# Tuning a nanobody against a cyanobacterial ArsR regulator

The target is an ArsR family transcriptional regulator from a cyanobacterium.

Target sequence: MPSSNLSGMLTCFRALSDPIRLNVINLLQEKEMCVGDICLALKIAQPKLSFHLRVLRESGLLQTRQEGRWIYYRLNPLQFQALIESLAQSASD

Starting nanobody, numbered sequentially along the chain: QVQLQESGGGLVQAGGSLRLSCAASGSTSNILGMGWYRQAPGKQRELLASITTAGVTSYADSVKDRFTISRDNAKNTVYLQINSLKPEDTAVYYCNSDYESEDGLAVNYWGQGTQVTVSS

Folding the sequences together gives this model.
Amino acid sequence: MPSSNLSGMLTCFRALSDPIRLNVINLLQEKEMCVGDICLALKIAQPKLSFHLRVLRESGLLQTRQEGRWIYYRLNPLQFQALIESLAQSASD
Amino acid sequence: QVQLQESGGGLVQAGGSLRLSCAASGSTSNILGMGWYRQAPGKQRELLASITTAGVTSYADSVKDRFTISRDNAKNTVYLQINSLKPEDTAVYYCNSDYESEDGLAVNYWGQGTQVTVSS
């Protein structure tokens, strides 16, 4: 099973290899946030932030949740756990 | 703008299997990922599985050993194979898409749902 997850793991590492995206992940560890709140917290314009949010969503590291007309971004803990387990398996050899 | 149509539900005996399909049409190139949810009567809708255009999947703990999500990009269709079904899996199963507008905003589209009924 480890070899079948390699493409997904690579995609996750590529998504994590950016200081803005790491800051987004750190910010979302405490709570879900809408795009406007993330823009304010990181002092980044929305078009630039939306690009980074897209990369994180494509990797599966972020999910969205709709509440009314608001879209909230949150970490996908199952994807982070899968990545951690894949790395731990490699290190145990 | 996308339209989602689920199919493949029905009545099945406990221990059985079904394969659900969700066909996407419209502006499908803007879809970043798709997922399956279910909602039993009187319960909140729960996320079961998702798959991104990069092929990254995730599963809820309650189903990860029994359910498998897959995608056929040529048909713009995602599938949910649901095995070892139990009466508590009885619900309406919904397909969802994570769509990105031209302005870079996330938009969610939903199908109408397909009923799965598991008899003991």
């Amino acid at each position: 099973m480890p070899s079948s997850n390699l493409s997904g793991m690579l995609t996750c590492f590529r998504a994590l290899s950016d200081p803005i995206r790491l800051n987004v992940i750190n910010l979302l560890q405490e709570k879900e946030m809408c795009v406007g709140d993330i823009c304010l917290a990181l002092k980044i314009a929305q078009p630039k932030l939306s690009f980074h949010l897209r990369v994180l969503r494509e990797s599966g590291l972020l999910q969205t949740r709709q509440e009314g007309r608001w879209i909230y971004y949150r970490l996908n803990p199952l994807q982070f756990q899968a990545l951690i387990e894949s790395l731990a398996q490699s290190a145990s050899d | 703008q996308v339209q989602l149509q689920e199919s493949g539900g029905g009545l099945v005996q406990a221990g059985g299997s079904l394969r659900l399909s969700c066909a996407a049409s419209g502006s499908t190139s803007n879809i970043l990922g798709m997922g399956w949810y279910r909602q039993a009567p009187g319960k909140q809708r729960e996320l079961l599985a998702s798959i991104t255009t990069a092929g990254v999947t995730s599963y809820a703990d309650s189903v990860k050993d029994r359910f498998t999500i897959s995608r056929d990009n040529a048909k713009n269709t995602v599938y949910l194979q649901i095995n070892s079904l139990k009466p508590e899996d009885t619900a309406v199963y919904y397909c969802n898409s994570d769509y990105e507008s031209e302005d870079g905003l996330a938009v969610n589209y939903w199908g109408q749902g397909t009923q799965v009924t598991v008899s003991s």

All structures and binding effects described here are computed predictions, and none has been measured.

## Design 1: L32N + T52N

From what the model says, L32N + T52N likely diminishes binding sharply. In the starting nanobody, our first template, L32 in CDR1 rests against target R54, R57 and E58. T52 in CDR2 also leans on target E58 and hydrogen-bonds to its backbone.

With both asparagines in place, the model finds no reliable binding pose. A polar amide may be a poor partner for the carbon stems of those charged side chains, though either replacement could be responsible. The template stays.

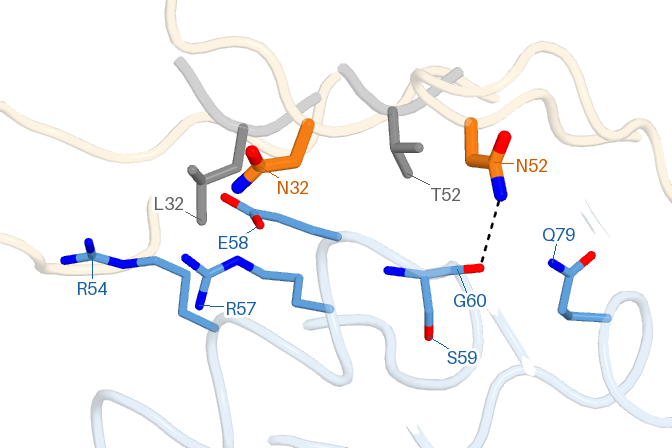
T52N and L32N near target R54, R57 and E58, with old side chains in gray, new ones in orange and target residues in blue. Dashes in these pictures mark polar contacts in a single prediction; the discussion ignores those that don't recur across predictions.

## Design 2: A54G + V56I

Variant A54G + V56I behaves in the model as a binder roughly equivalent to the template. In CDR2, isoleucine keeps valine's contacts with target T11 and S59 and also reaches G8. Glycine gives up alanine's faint contact with target E58, and binder T52 loses its hold on that same residue. Gains and losses may cancel, and neither replacement is kept.

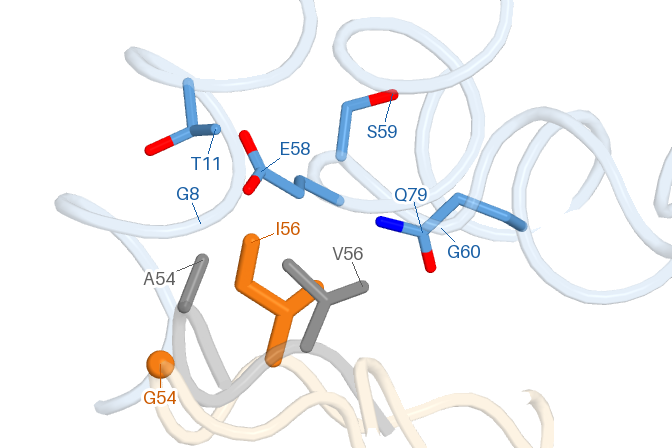
V56I and A54G beside target G8, T11, E58 and S59.

## Design 3: S58T + N108T

Introduced into the binder, S58T + N108T gives a lower predicted affinity. In the template, S58 in CDR2 only grazes target N76, while N108 in CDR3 grazes target T64 and Q66. The variant cannot be placed with confidence. Threonine's branched shape might fit badly at either site, but such light contacts do not explain the loss. The template is unchanged.

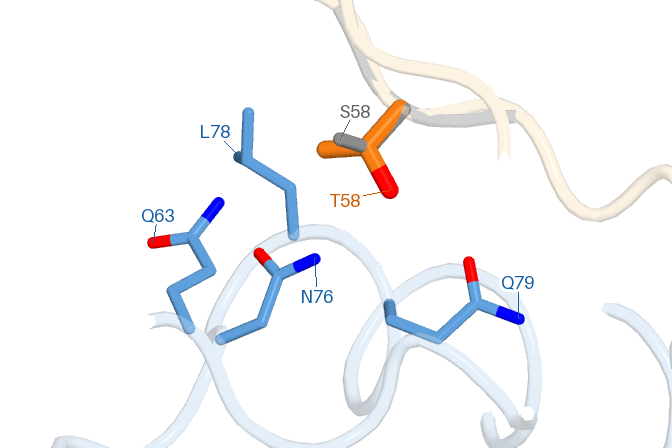
S58T near target N76, L78 and Q79, with the variant laid onto the template's pose.

## Design 4: V56I + Y99D

The model suggests that V56I + Y99D has little effect on binding. Isoleucine again adds a contact with target G8. In CDR3, aspartate 99 hydrogen-bonds through its backbone to target R57, which tyrosine hardly reached, but binder E100 loses its salt bridge to that arginine. It looks like an even trade, and the template stands.

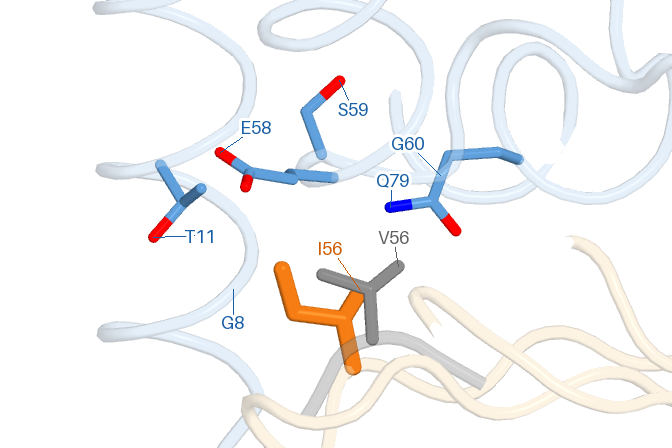
V56I with target G8, T11 and S59.

## Design 5: T53N + N108D

Variant T53N + N108D is predicted to be a weaker binder. Both original residues make only marginal contact: T53 in CDR2 with target E58, and N108 with target T64 and Q66. No dependable pose emerges for the variant. A new negative charge beside uncharged partners could be costly, but the contacts do not settle the cause. Both replacements are dropped.

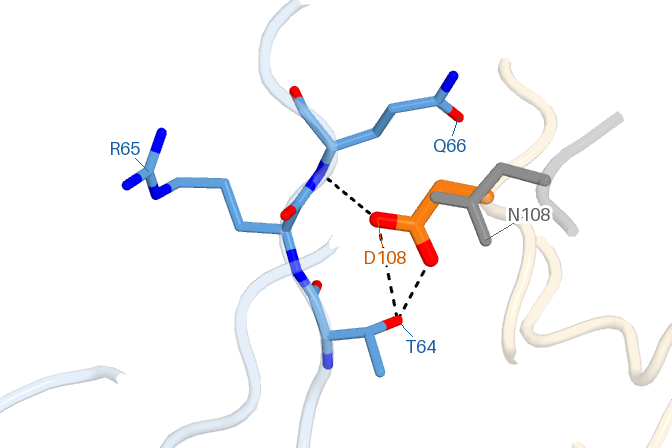
N108D beside target T64, R65 and Q66.

## Design 6: T57Y + V107Q

Introducing T57Y + V107Q improves the predicted affinity. In CDR2, threonine only skims target Q79, whereas the larger tyrosine lies against target N5, in a loop near the N-terminus. In CDR3, glutamine lightly touches target Q66 and I71, where valine had no lasting contact.

Next door, binder N108 gains backbone-mediated hydrogen bonds with Q66 on a target strand. The benefit could come from the ring, from a better-seated CDR3, or from both. This design becomes the template.

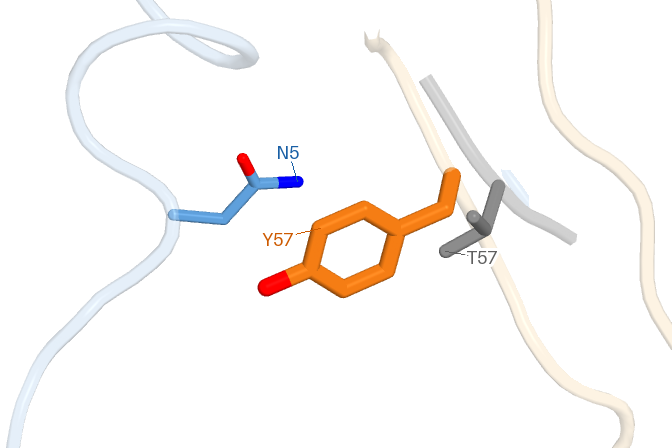
T57Y next to target N5.

## Design 7: L32Q + V56T

According to the model, L32Q + V56T likely weakens binding greatly. The template's L32 lies across target R54, R57 and E58, and its V56 sits against target G8, T11 and S59. The variant has no convincing pose. Threonine is close to valine in shape, so added polarity is a plausible problem, as it is for glutamine. The two effects cannot be separated, and the template stays.

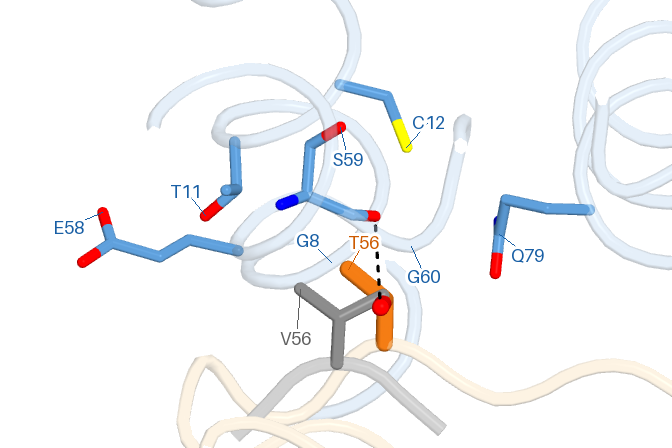
V56T among target G8, T11, C12 and S59.

## Design 8: Y57L + A106E

Variant Y57L + A106E behaves as a severely compromised binder in the prediction. It removes the ring that meets target N5 and puts a long, charged side chain where A106 of CDR3 nestles against target T64 and Y73. Glutamate may be hard to bury there, but without a trustworthy pose for the variant that remains an inference. Neither replacement carries forward.

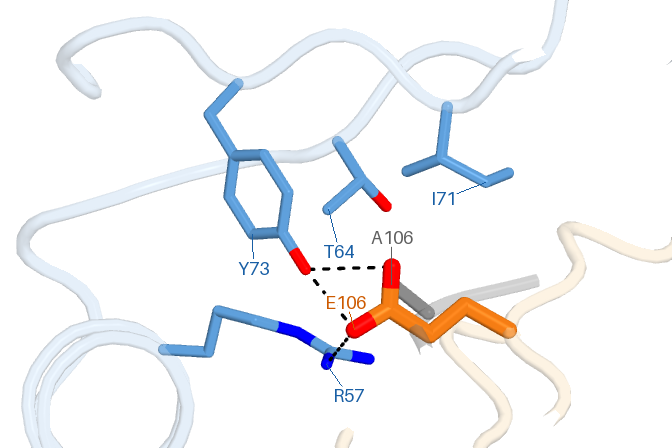
A106E near target R57, T64, I71 and Y73.

## Design 9: S58H + N108P

With S58H + N108P in the binder, computed affinity falls steeply. In this template, S58 contacts target L78, and N108 hydrogen-bonds to target T64 and Q66. The model cannot settle on a pose for the variant. Proline lacks both a backbone NH and a polar side chain, so it probably disrupts that network, and histidine may crowd the serine's site. The template holds.

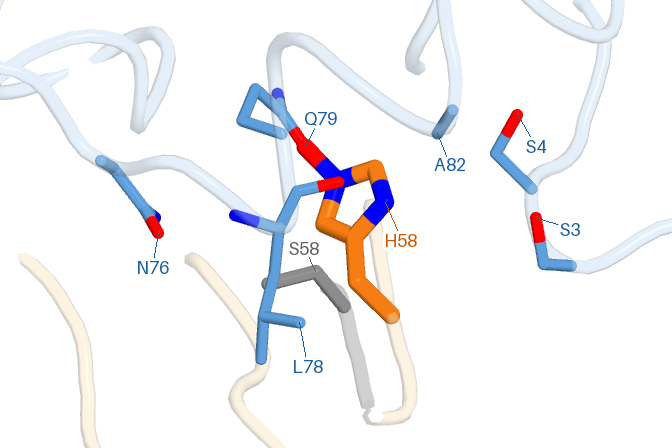
S58H near target N76, L78 and Q79.

## Design 10: A54G + N108Q

From what the model says, A54G + N108Q likely diminishes binding. Binder position 54 brushes target T11 and E58 both before and after. Glutamine 108 keeps the hydrogen bond to target T64 but merely rests against Q66, without asparagine's bonds to it.

Binder L47 also loses contact with target L78, as does binder A106 with target Y73. The longer amide may nudge the interface out of alignment. The pair is discarded.

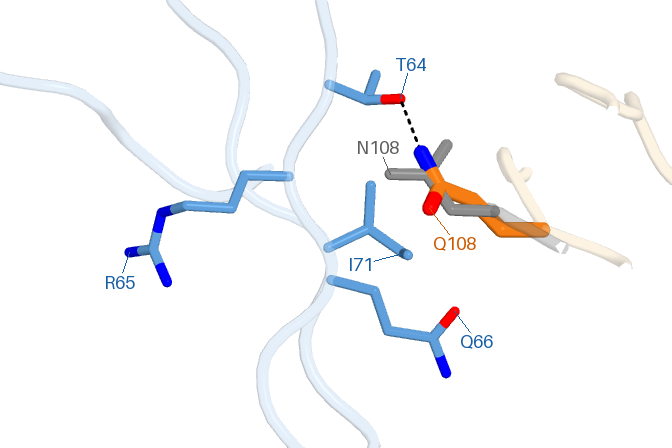
N108Q alongside target T64, Q66 and I71.

## Design 11: L32V + Y59A

Variant L32V + Y59A is modelled as binding about as well as the template. Valine preserves leucine's contacts with target R54, R57 and E58, suggesting that a smaller hydrophobic side chain suffices. Binder position 59 in CDR2 scarcely reaches target L78 as either tyrosine or alanine, so its ring seems dispensable here. The template does not change.

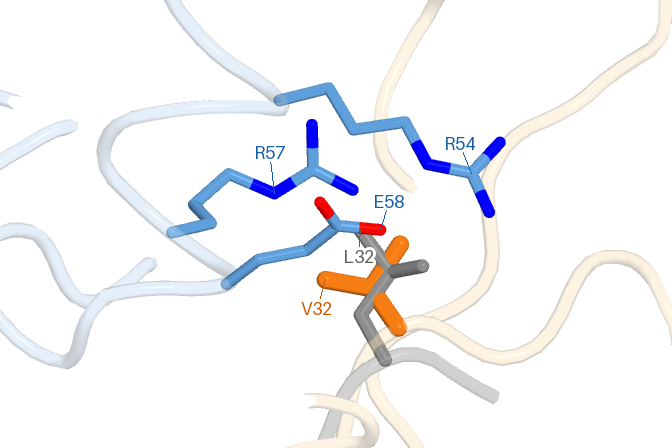
L32V against target R54, R57 and E58.

## Design 12: L32M + Y99D

Introduced into the binder, L32M + Y99D reduces the expected affinity. Methionine still meets target R54 and E58 but loses leucine's contact with R57. Binder position 99 keeps its backbone hydrogen bond to target R57, and binder D98 gains a bond to target T64.

Y99D was part of a neutral pair in design 4, so suspicion leans toward the unbranched methionine, although that comparison used an earlier template. Neither replacement is adopted.

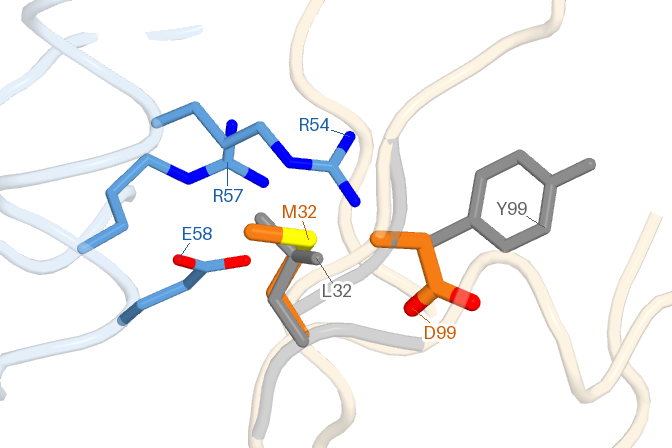
L32M and Y99D with target R54, R57 and E58.

## Design 13: L32I + D98N

The model indicates that L32I + D98N likely causes a large loss of binding. Isoleucine retains leucine's contacts with target R54, R57 and E58. In CDR3, the salt bridge from D98 to target R57 becomes an ordinary hydrogen bond. Binder N108 also loses its bonds to target Q66, and binder A106 parts from target Y73.

The missing charge is the likelier cause, perhaps because it anchors the loop, but it is not tested alone. The template remains.

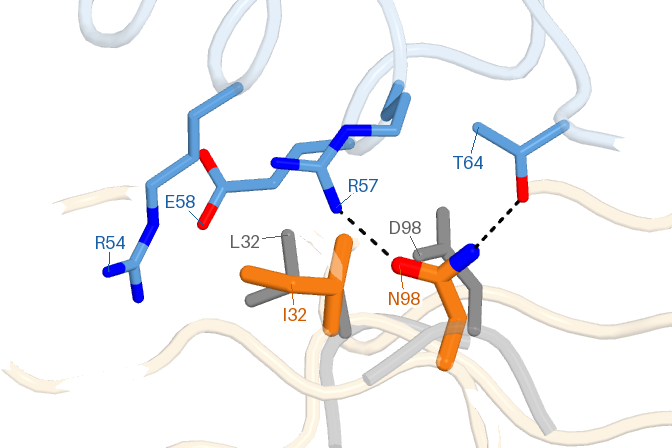
L32I and D98N near target R54, R57, E58 and T64.

## Design 14: L32V + A106V

Variant L32V + A106V behaves as an improved binder in the model. V32 again covers target R54, R57 and E58. At binder position 106, the contacts shift from target T64 and Y73 to R57 and I71, while binder E100 loses its packing against target R54.

Valine's extra methyl groups plausibly suit the target's isoleucine and arginine stem. The neutral result of design 11 points toward A106V as the source of the gain, without isolating it. Both replacements enter the template.

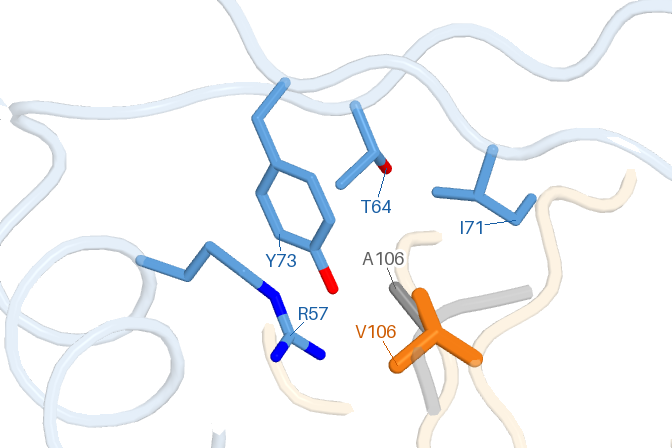
A106V among target R57, T64, I71 and Y73.

## Design 15: M34V + T53N

Adding M34V + T53N gives a higher predicted affinity. Where threonine hardly touched target E58, asparagine lies against it and forms a hydrogen bond, a natural role for an amide beside a glutamate. Binder position 34 in CDR1 has no stable target contact in either form, though it could influence loop shape.

T53N also appeared in the weaker design 5, so its partner replacement or the template seems to matter. This pair is carried forward as the new template.

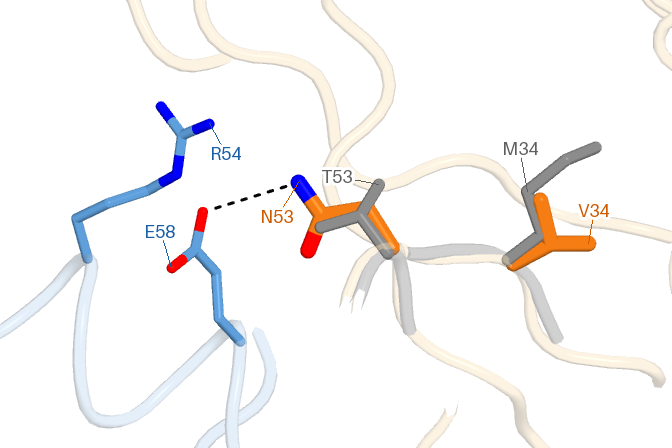
T53N and M34V with target R54 and E58.

## Design 16: T52D + Y59R

By the model's account, T52D + Y59R likely diminishes binding drastically. The template's T52 sits against target E58 and bonds to its backbone, while its Y59 only skirts target L78. The variant's pose is uncertain. Aspartate would lose the hydroxyl donor and bring a negative charge close to a glutamate, a plausible penalty, though the arginine may contribute too. The template is retained.

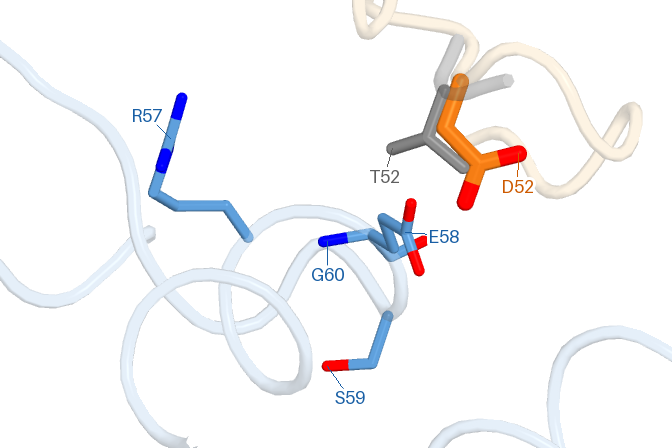
T52D near target R57, E58, S59 and G60, with the variant laid onto the template's pose.

## Design 17: Y57H + D98S

Variant Y57H + D98S is predicted to be a far weaker binder. Histidine replaces the tyrosine resting on target N5, and serine cannot reproduce aspartate's salt bridge to target R57. No reliable pose results. As in design 13, removing the charge at binder position 98 accompanies a large loss, though the ring swap may share the blame. Neither replacement is kept.

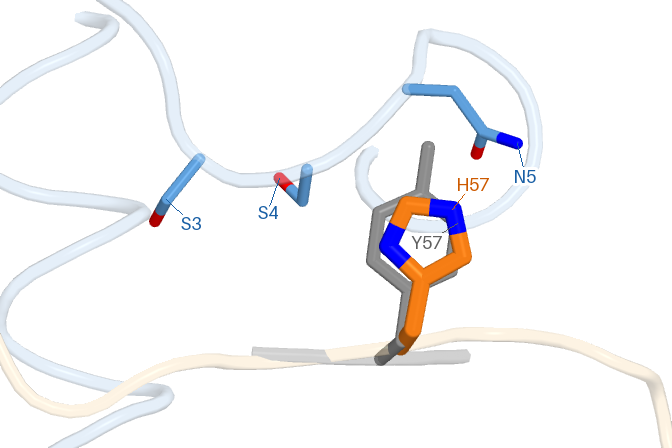
Y57H beside target S3, S4 and N5, with the variant laid onto the template's pose.

## Design 18: Y59N + Q107S

Introduced into the binder, Y59N + Q107S leaves predicted affinity about the same. Before and after, binder position 59 makes only glancing contact with target L78, as does position 107 with target Q66 and I71. These peripheral sites appear to accept smaller polar residues, and the template stays.

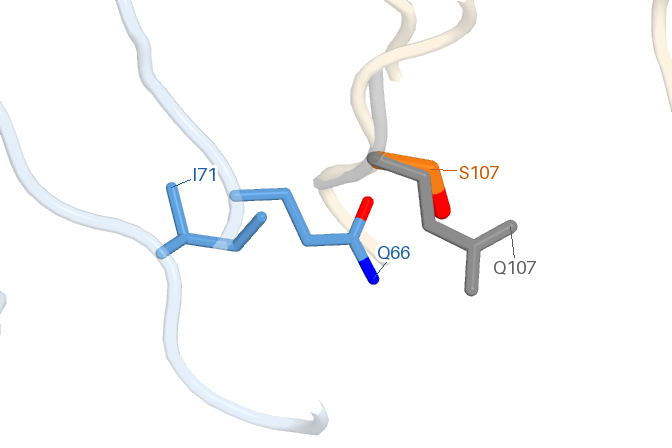
Q107S next to target Q66 and I71.

## What this target wants from a binder

The best overall is design 14's successor, design 15, which is predicted to bind far better than the starting nanobody and has a confidently modelled interface. It carries L32V + M34V + T53N + T57Y + A106V + V107Q.

Final sequence: QVQLQESGGGLVQAGGSLRLSCAASGSTSNIVGVGWYRQAPGKQRELLASITNAGVYSYADSVKDRFTISRDNAKNTVYLQINSLKPEDTAVYYCNSDYESEDGLVQNYWGQGTQVTVSS

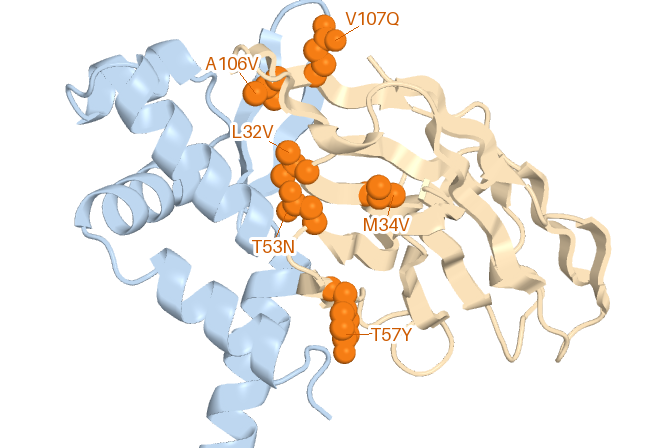
The whole final complex, with the target in pale blue, the binder in pale orange and side chains that differ from the start as orange spheres.

The predictions favor a binder built around the target's helical R54, R57 and E58, meeting both their charged tips and their carbon stems. Acidic side chains at binder positions 98 and 100 pair with the arginines. A branched hydrophobic residue, leucine or valine, suits position 32. Neutral hydrogen-bonding residues, threonine at 52 and asparagine at 53, engage target E58.

Around that center, they favor a compact hydrophobic residue at binder position 106 against target R57 and I71, and asparagine at 108 to bond with the strand carrying target T64 and Q66. In CDR2, valine or isoleucine at 56 fits against target G8, T11 and S59, tyrosine at 57 reaches target N5, and a small serine at 58 sits by target L78 and Q79. Binder positions 59 and 107 appear more forgiving.

Because the replacements come in pairs, the warnings are inferences. The predictions argue against polar residues at binder positions 32 and 56, acids at 52, 106 or 108, proline or a longer amide at 108, and removing the negative charge at 98.